# Reading a minibinder interface against a bacterial VOC domain protein

The target was a bacterial VOC domain-containing protein. Its site combined a sheet and adjoining loops with a helical region near the C-terminus, and an 84-residue minibinder lay across it, mainly through helix 1. All structures and binding effects here were model predictions, and experiments might show something different.

Target sequence: MSVDAIKVGMIIVMEPDLEKSVKFFKDLGFPLKFHLEEKWAEFAIGDVKMGLCPTSSEVIEHHTGVILEVPDVRKTFEEFKAHGVEFVKEPFEAVHGIMCSFKDPGGNIFDLYQPTPEKVQEMIKKMQEQEAAGKPIDLQDFEPSSSDTDSEA

Starting binder: GELSEEDKIVRMLKYEFIVKILFFRQMYRHYHHHHHHHYHEALLKVIRFLAKEQLEKARKMGLEGAKEYREFLEYVDDLIRRLQ

Computed backbone of the complex, before any changes:
């Protein structure tokens, strides 16, 4: 089917201050591939292009839904924090990995994500051990540790 | 106690179900903080869908007669009851 040939070619992020955001991503080490001052910028994220597009609209702080996969979230967090990056959520344990969320100058929120498939296997082993001990599986016992940034009971 | 091979398979299907629910809960809460009064309804719908999916896999494998199949059904019913 033709859908099988579809690829994500580009994501576009709207920026109220393009030049400030270009500097932000450039200073973090994102590869800048094309920059037309105050008009457009294009970064590479692996095989996907990330376009920065100026907007006159005020960008309200929001999740872009973009998840940037990295080998070591805690290391990247420390590096980005040392560059003055504002984090909406510090590194926390997710079911399948470690995650945190940072904000660019326009209020666009990105997630950093480190897959940890070994944690899923450890969770399954714990479930097996609990059932072997006659204890029913309670979902609360298997939720990743809550963080102060997401600690609703 | 030692589980039959059929019961081991059904237990693994249950654990996959549980992992998927935990993932859904965490990601849903991550993106829909504070003003999400529809969360419980969405969670219940996902639980019913995922349970149906995993139980169908067990039925296609001919595991409907396994003891752990009944245990899985009861687990799902109890989970839904406690979350309503």
């Amino acid at each position: 089917m033709s859908v099988d040939a579809i690829k994500v070619g580009m994501i576009i992020v709207m920026e109220p201050d393009l030049e400030k955001s270009v500097k932000f991503f450039k200073d973090l080490g994102f590869p800048l591939k094309f920059h037309l001052e105050e008009k457009w910028a294009e970064f590479a994220i692996g095989d996907v292009k990330m376009g920065l597009c100026p907007t006159s609209s005020e960008v309200i702080e929001h999740h872009t839904g973009v998840i940037l996969e990295v080998p070591d979230v805690r290391k990247t967090f420390e590096e980005f924090k040392a560059h003055g990056v504002e984090f909406v959520k510090e590194p926390f344990e997710a079911v399948h990995g470690i995650m945190c969320s940072f904000k660019d100058p326009g209020g666009n929120i990105f997630d950093l994500y480190q897959p940890t498939p070994e944690k899923v296997q450890e969770m399954i082993k714990k479930m097996q051990e609990q059932e072997a001990a006659g204890k029913p599986i309670d979902l609360q016992d298997f939720e990743p540790s809550s963080s102060d940034t997401d600690s609703e009971a | 106690g030692e589980l039959s091979e059929e019961d081991k398979i059904v237990r693994m299907l249950k654990y996959e179900f549980i992992v998927k629910i935990l993932f859904f809960r965490q990601m849903y809460r991550h993106y829909h903080h504070h003003h999400h009064h529809h969360y419980h309804e969405a969670l219940l719908k996902v639980i019913r869908f995922l349970a149906k999916e995993q139980l169908e896999k067990a039925r296609k494998m001919g595991l409907e007669g396994a003891k752990e199949y009944r245990e899985f059904l009861e687990y799902v019913d109890d989970l839904i009851r406690r979350l309503q």

Each step applied substitutions to the running best, initially the starting binder, and was compared with it.

## Step 1

With R11->D + K14->D in place, the binder appeared to fall far short of the running best in predicted binding. Both basic side chains on helix 1 had formed salt bridges with target E131. The variant could not be placed reliably, plausibly because aspartates turned that attraction into repulsion.

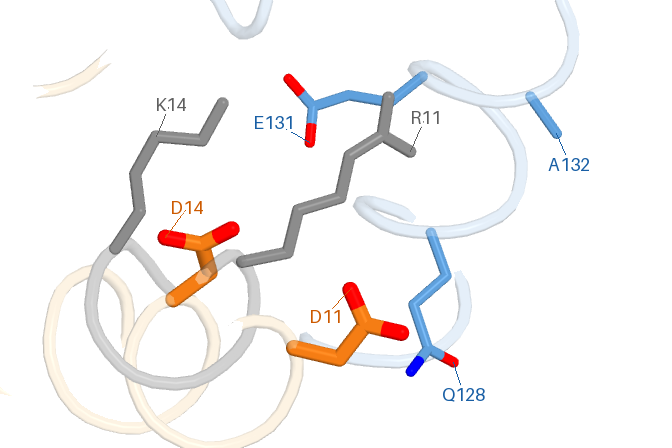
R11->D + K14->D laid onto the earlier pose near target Q128, E131 and A132, with old side chains gray, new ones orange and target residues blue. The close-ups each come from a single predicted structure, whose polar contacts are dashed; the text goes by what most predictions agree on, which may be fewer bonds.

## Step 2

Introduced into the binder, R25->K + H30->Y gave a predicted affinity that was about conserved. Lysine kept the salt bridge to target E143. Tyrosine gave up target K89 but still lay against H63 and F92, reached M99 and hydrogen-bonded to S101 and D111, suggesting that another polar ring could serve here. The running best stood.

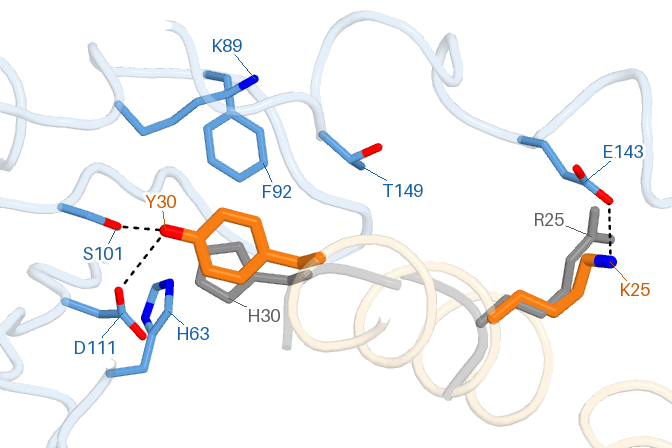
H30->Y and R25->K with target H63, K89, F92, S101, D111 and E143.

## Step 3

Following I18->V + M27->L, the binder was predicted to bind about as strongly as before. The shorter valine held target M127 and I137 but lost L139. Leucine let go of target M99, which binder H30 picked up while leaving F92. These hydrophobic swaps seemed tolerable, but were not kept.

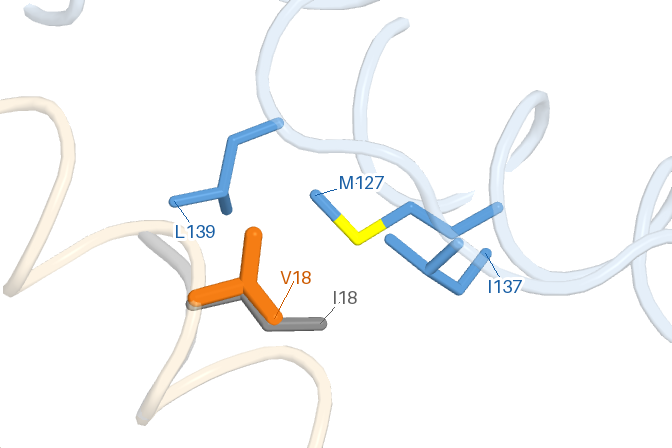
I18->V with target M127, I137 and L139.

## Step 4

With H30->N + Y31->I in place, the binder was expected to underperform the running best. Both rings, at the end of helix 1, had touched target H63 and hydrogen-bonded to D111. Asparagine retained only K89 and F92, and isoleucine made no lasting contact. Leaving the target's carboxylate without these partners was a likely cost.

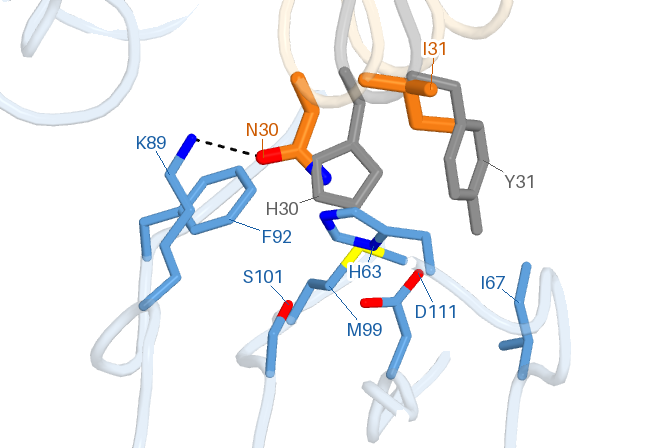
H30->N + Y31->I with target H63, K89, F92 and D111.

## Step 5

Introduced into the binder, Y15->E + H30->G gave a severely compromised predicted affinity, and no dependable bound structure emerged. Binder Y15 had covered target I124, M127 and Q128 and hydrogen-bonded to E131. Glutamate brought a like charge to that spot, while glycine removed the ring serving target K89 and D111. Either could have been responsible.

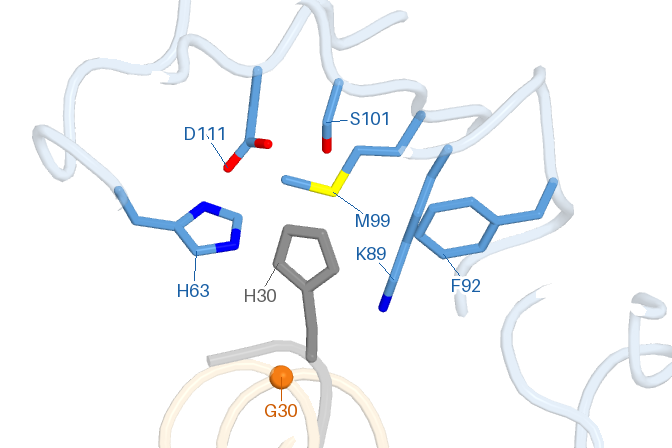
H30->G laid onto the earlier pose near target H63, K89, F92 and D111.

## Step 6

Following Y15->L + I18->K, the binder was predicted to bind far more weakly, and its placement was uncertain. Leucine could not reproduce tyrosine's hydrogen bond to target E131. Lysine put a charge where isoleucine had nestled among target M127, I137 and L139, probably an expensive place to bury one.

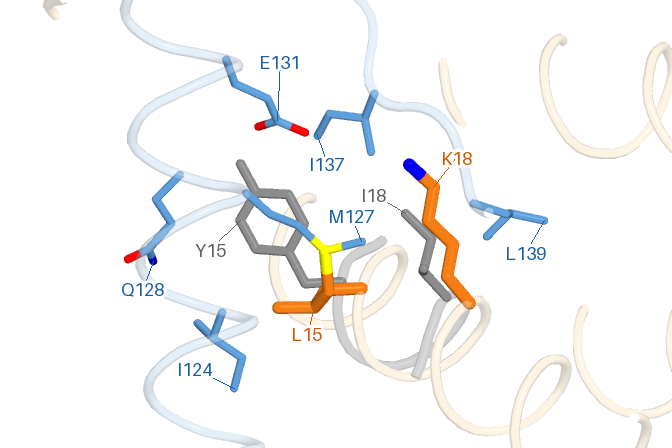
Y15->L + I18->K with target I124, M127, E131, I137 and L139.

## Step 7

With M12->W + V19->I + H30->D in place, the modelled binder appeared to underperform the running best. Tryptophan kept methionine's contact with target I124, and position 19 shifted from target H96 and V120 to I124. Aspartate lost target H63 and D111, holding only F92 and, through a backbone hydrogen bond, K89. An acid near D111 was the natural suspect, though it was not tested alone.

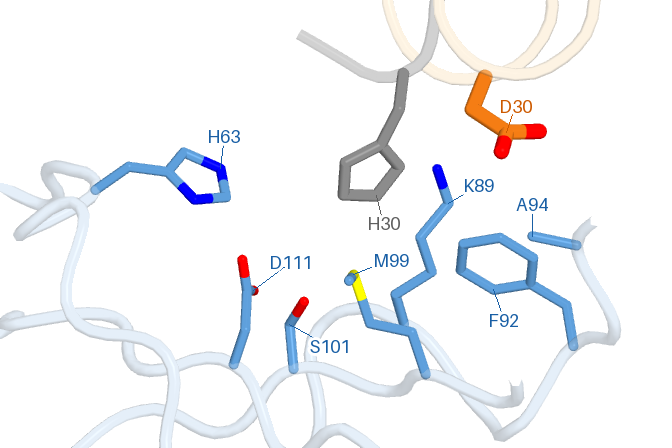
H30->D with target H63, K89, F92 and D111.

## Step 8

Introduced into the binder, H33->G + H37->P + E71->K gave an improved predicted affinity, and this became the running best. Binder H33, in a loop, had only grazed target E152. Neither new loop residue, nor K71 on helix 3, engaged the target consistently. Binder H30 gained a backbone hydrogen bond to target H63 and binder L22 lost E143, but the contacts did not really explain the gain.

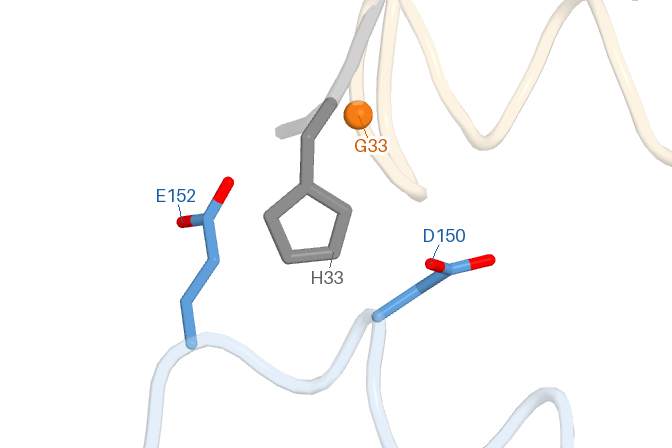
H33->G with target D150 and E152.

## Step 9

Following V19->I + F23->W, the binder was predicted to bind more strongly, and both substitutions were carried forward. Isoleucine traded target V120 for M123 and I124. Tryptophan kept target H96 and exchanged V95 for Y113, while binder I18 gained contact with L139. The larger side chains plausibly filled the middle of the interface better, though their shares could not be separated.

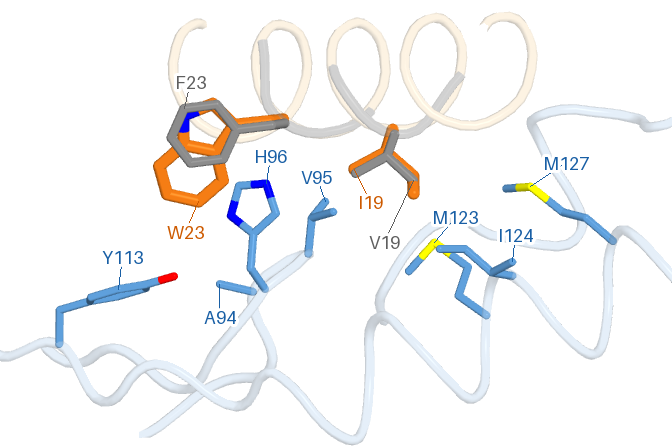
V19->I + F23->W with target V95, H96, Y113, M123 and I124.

## Step 10

With I21->V + R25->M in place, the binder appeared to roughly match the running best in predicted binding, and did not replace it. Position 21 merely brushed target L139 either way. Methionine rested against target E143 without arginine's salt bridge, but binder R29 formed one instead, which may have compensated.

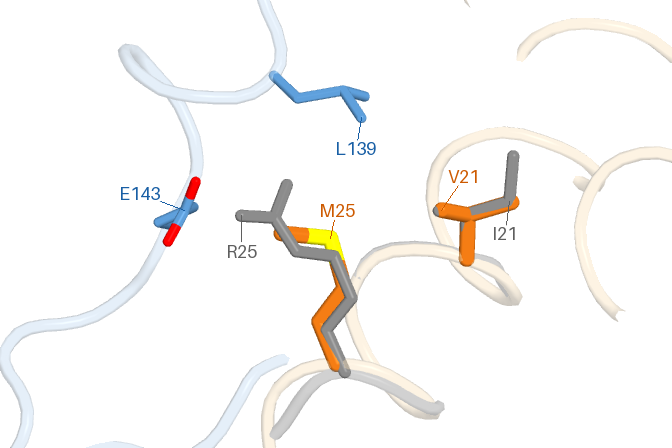
R25->M and I21->V with target L139 and E143.

## Step 11

Introduced into the binder, L22->E + Q26->L gave a compromised predicted affinity. Binder L22 had sat among target V95, L139, F142 and E143, and glutamate kept only F142. Leucine at 26 touched target F92, A94 and H96 but lacked glutamine's hydrogen bonds to the E93 and V95 backbone. Each position seemed to have received the opposite of the polarity its surroundings favored.

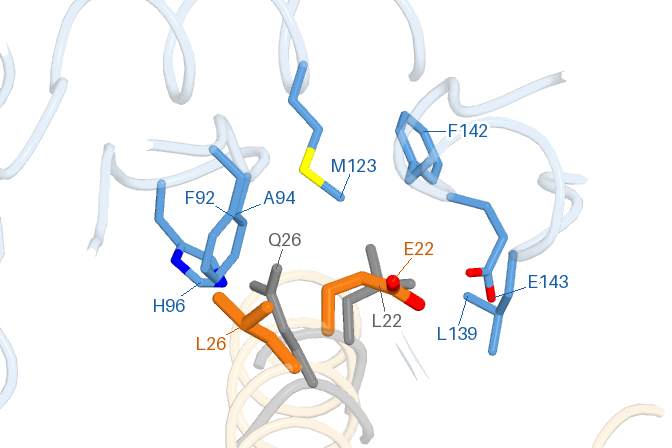
Q26->L and L22->E with target F92, A94, H96, L139 and F142.

## Step 12

Following I18->K + R25->Q + Y31->H, the binder was expected to bind far more weakly, and no trustworthy complex was obtained. The substitutions removed the charge facing target E143 and the hydroxyl available to D111. As in step 6, lysine also confronted the hydrophobic patch of target M127, I137 and L139, making it a recurring suspect.

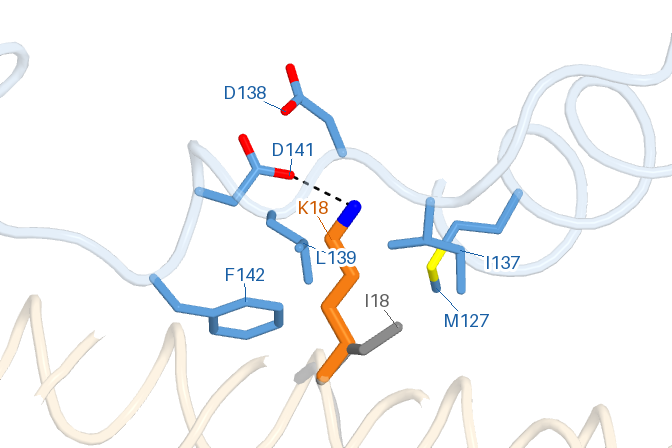
I18->K with target M127, I137, L139 and F142.

## Step 13

With E16->Y + V46->A in place, the binder was predicted to outbind the running best, and took its place. Binder E16 had made no persistent contact, whereas tyrosine leaned on target I124, and binder Q26 also closed against V95. Position 46, on helix 2, stayed clear of the target. Extra hydrophobic cover for I124 was the simplest reading, although an indirect effect of the alanine remained possible.

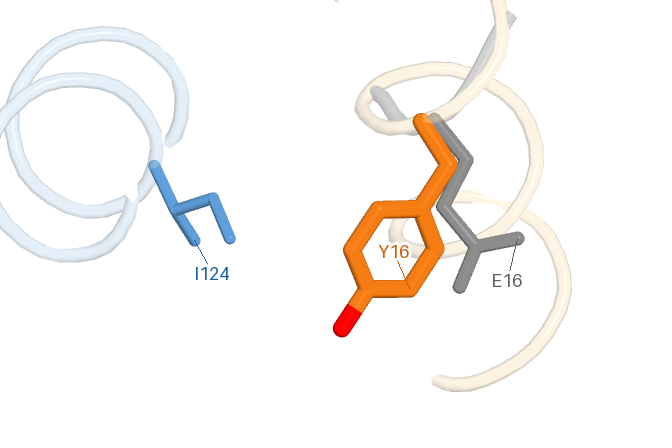
E16->Y with target I124.

## Step 14

Introduced into the binder, R25->M + H30->K gave a predicted affinity that was sharply reduced. Lysine formed a salt bridge with target D111 and touched M99, but abandoned H63, K89 and F92. Since R25->M had been tolerated in step 10, the lysine was the likelier cause. A charge pair apparently could not replace the fit of a ring.

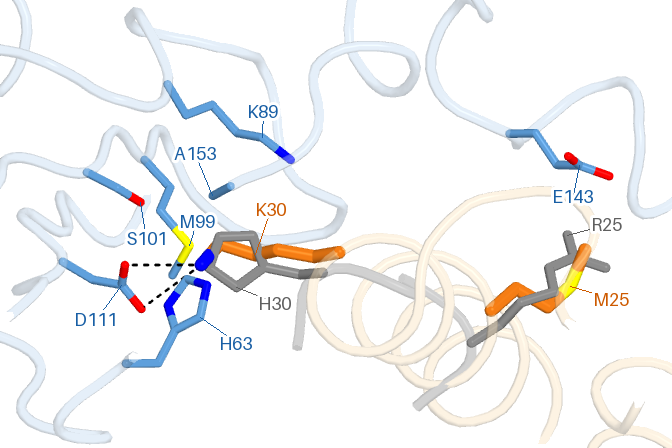
H30->K and R25->M with target H63, K89, M99, D111 and E143.

## Step 15

Following R11->H + R25->K + M27->Y, the binder was predicted to bind more weakly. Histidine lost the salt bridge to target E131, while lysine preserved the one to E143. Tyrosine added target I67 and H96 to the M99 contact, but binder I19 lost M123, W23 lost Y113 and Q26 lost its bond to the E93 backbone. The bulky ring may have displaced its neighbors.

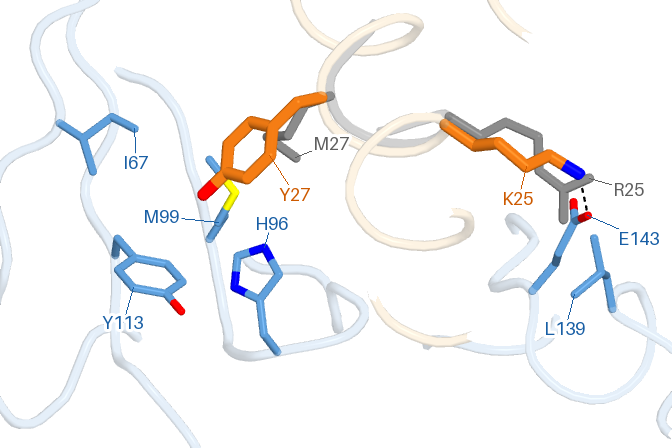
M27->Y and R25->K with target I67, H96, M99, Y113 and E143.

## Step 16

With Q26->W + Y31->Q in place, the modelled binder appeared to trail the running best by a wide margin. Tryptophan spread over target F92, A94, V95, M99 and P144 but forfeited the backbone hydrogen bonds. Glutamine at 31 still touched target H63 without bonding to D111. As in step 11, broader packing did not seem to repay lost polar contacts.

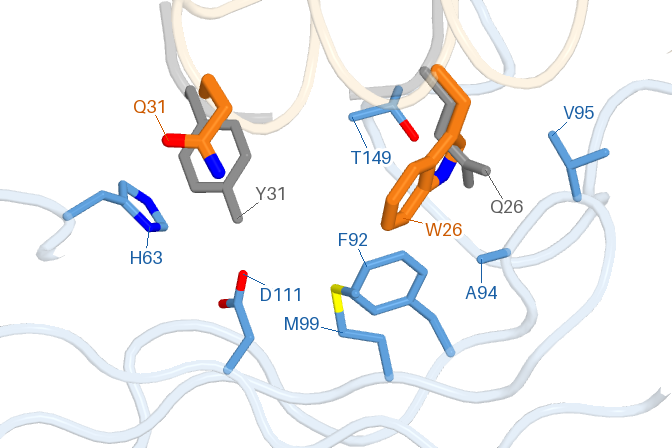
Q26->W + Y31->Q with target H63, F92, A94, V95, M99 and D111.

## Step 17

Introduced into the binder, Y15->K + L22->Y gave a greatly compromised predicted affinity. Lysine paired with target E131 but lost I124 and I137, and binder K14 lost its own bridge to E131. Tyrosine at 22 added hydrogen bonds to the backbone of target L139, F142 and E143, yet farther along the helix binder Q26 lost E93 and H30 lost H63. Removing one ring, accommodating the other, or both may have unseated the helix.

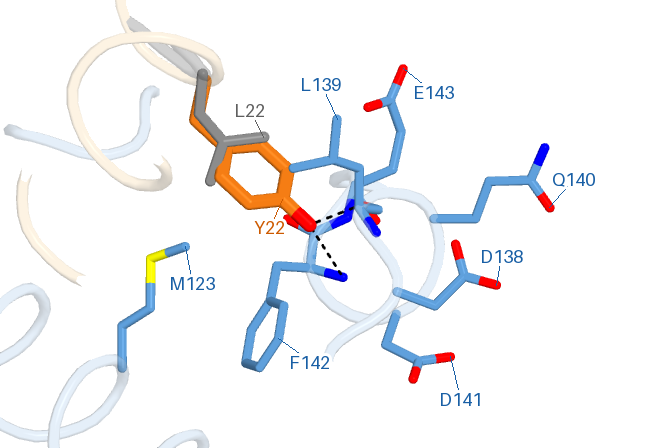
L22->Y with target M123, L139, F142 and E143.

## Step 18

Following I19->Q + M27->D, the binder was predicted to bind much more weakly. Glutamine lay against target V120 and M123, and aspartate swapped M99 packing for a hydrogen bond to H96. Binder W23 lost target Y113, and Q26 lost its bond to E93. Polar groups were probably costly to desolvate against these largely hydrophobic surfaces.

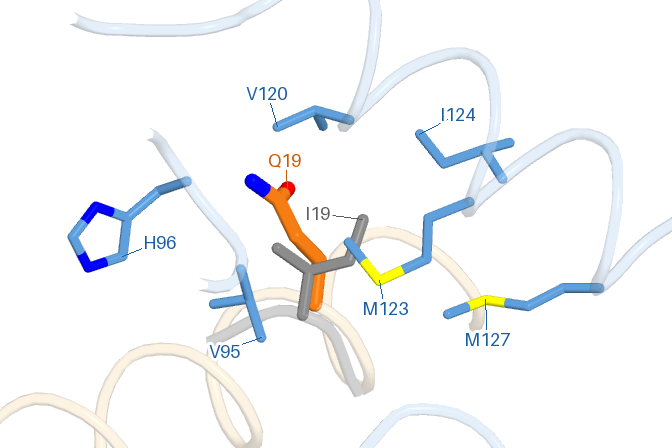
I19->Q with target H96, V120, M123 and I124.

## Step 19

With R11->L + Y31->I + L79->Y in place, the binder was expected to underperform the running best. Leucine and isoleucine still touched target E131 and H63, respectively, but the salt bridge to E131 and the hydrogen bond to D111 were gone. Binder Y15 also stopped bonding to E131. Tyrosine on helix 3 simply kept the target L139 contact, so the polar losses were the likelier explanation.

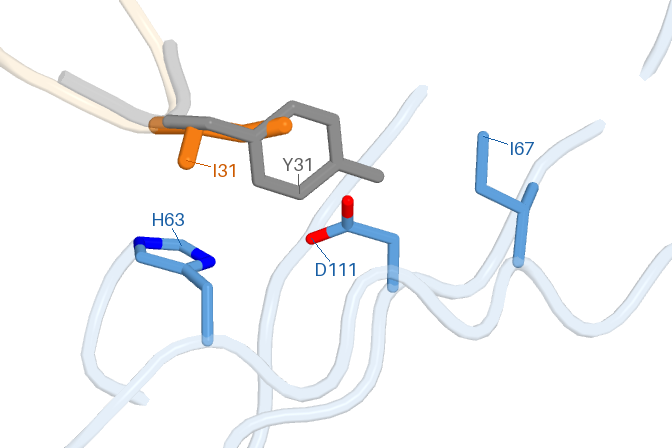
Y31->I with target H63, I67 and D111.

## What the target favored

The overall best came from step 13 and carried E16->Y + V19->I + F23->W + H33->G + H37->P + V46->A + E71->K. Its interface was modelled with confidence, and it was predicted to bind far better than the starting binder.

Final binder: GELSEEDKIVRMLKYYFIIKILWFRQMYRHYHGHHHPHYHEALLKAIRFLAKEQLEKARKMGLEGAKEYRKFLEYVDDLIRRLQ

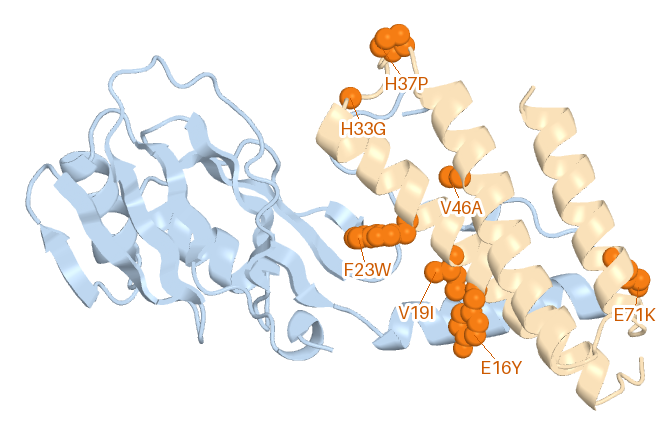
The final complex, with the target pale blue, the binder pale orange and side chains that differed from the start as orange spheres.

The predictions favored a helix with a hydrophobic center and specific polar anchors, though substitutions always came in groups, so individual preferences remained inferences. Target E131 suited basic residues at binder positions 11 and 14, with tyrosine at 15 providing both packing and a hydrogen bond. The target surface formed by M123, I124, M127, I137, L139 and F142 suited aliphatic residues at 18, 19 and 22, extended by tyrosine at 16 and flanked by Y75 and L79 from helix 3.

Toward the sheet, the models favored tryptophan at 23 against target H96 and Y113, glutamine at 26 for the E93 and V95 backbone, and methionine or leucine at 27. Target D111 and its neighbors suited hydrogen-bonding rings, with histidine or tyrosine at 30 and tyrosine at 31. Position 25, facing target E143, was more forgiving.

The predictions argued against acids near target E131 or D111, charged or polar side chains in the hydrophobic center, and bulk that added packing at the expense of established hydrogen bonds.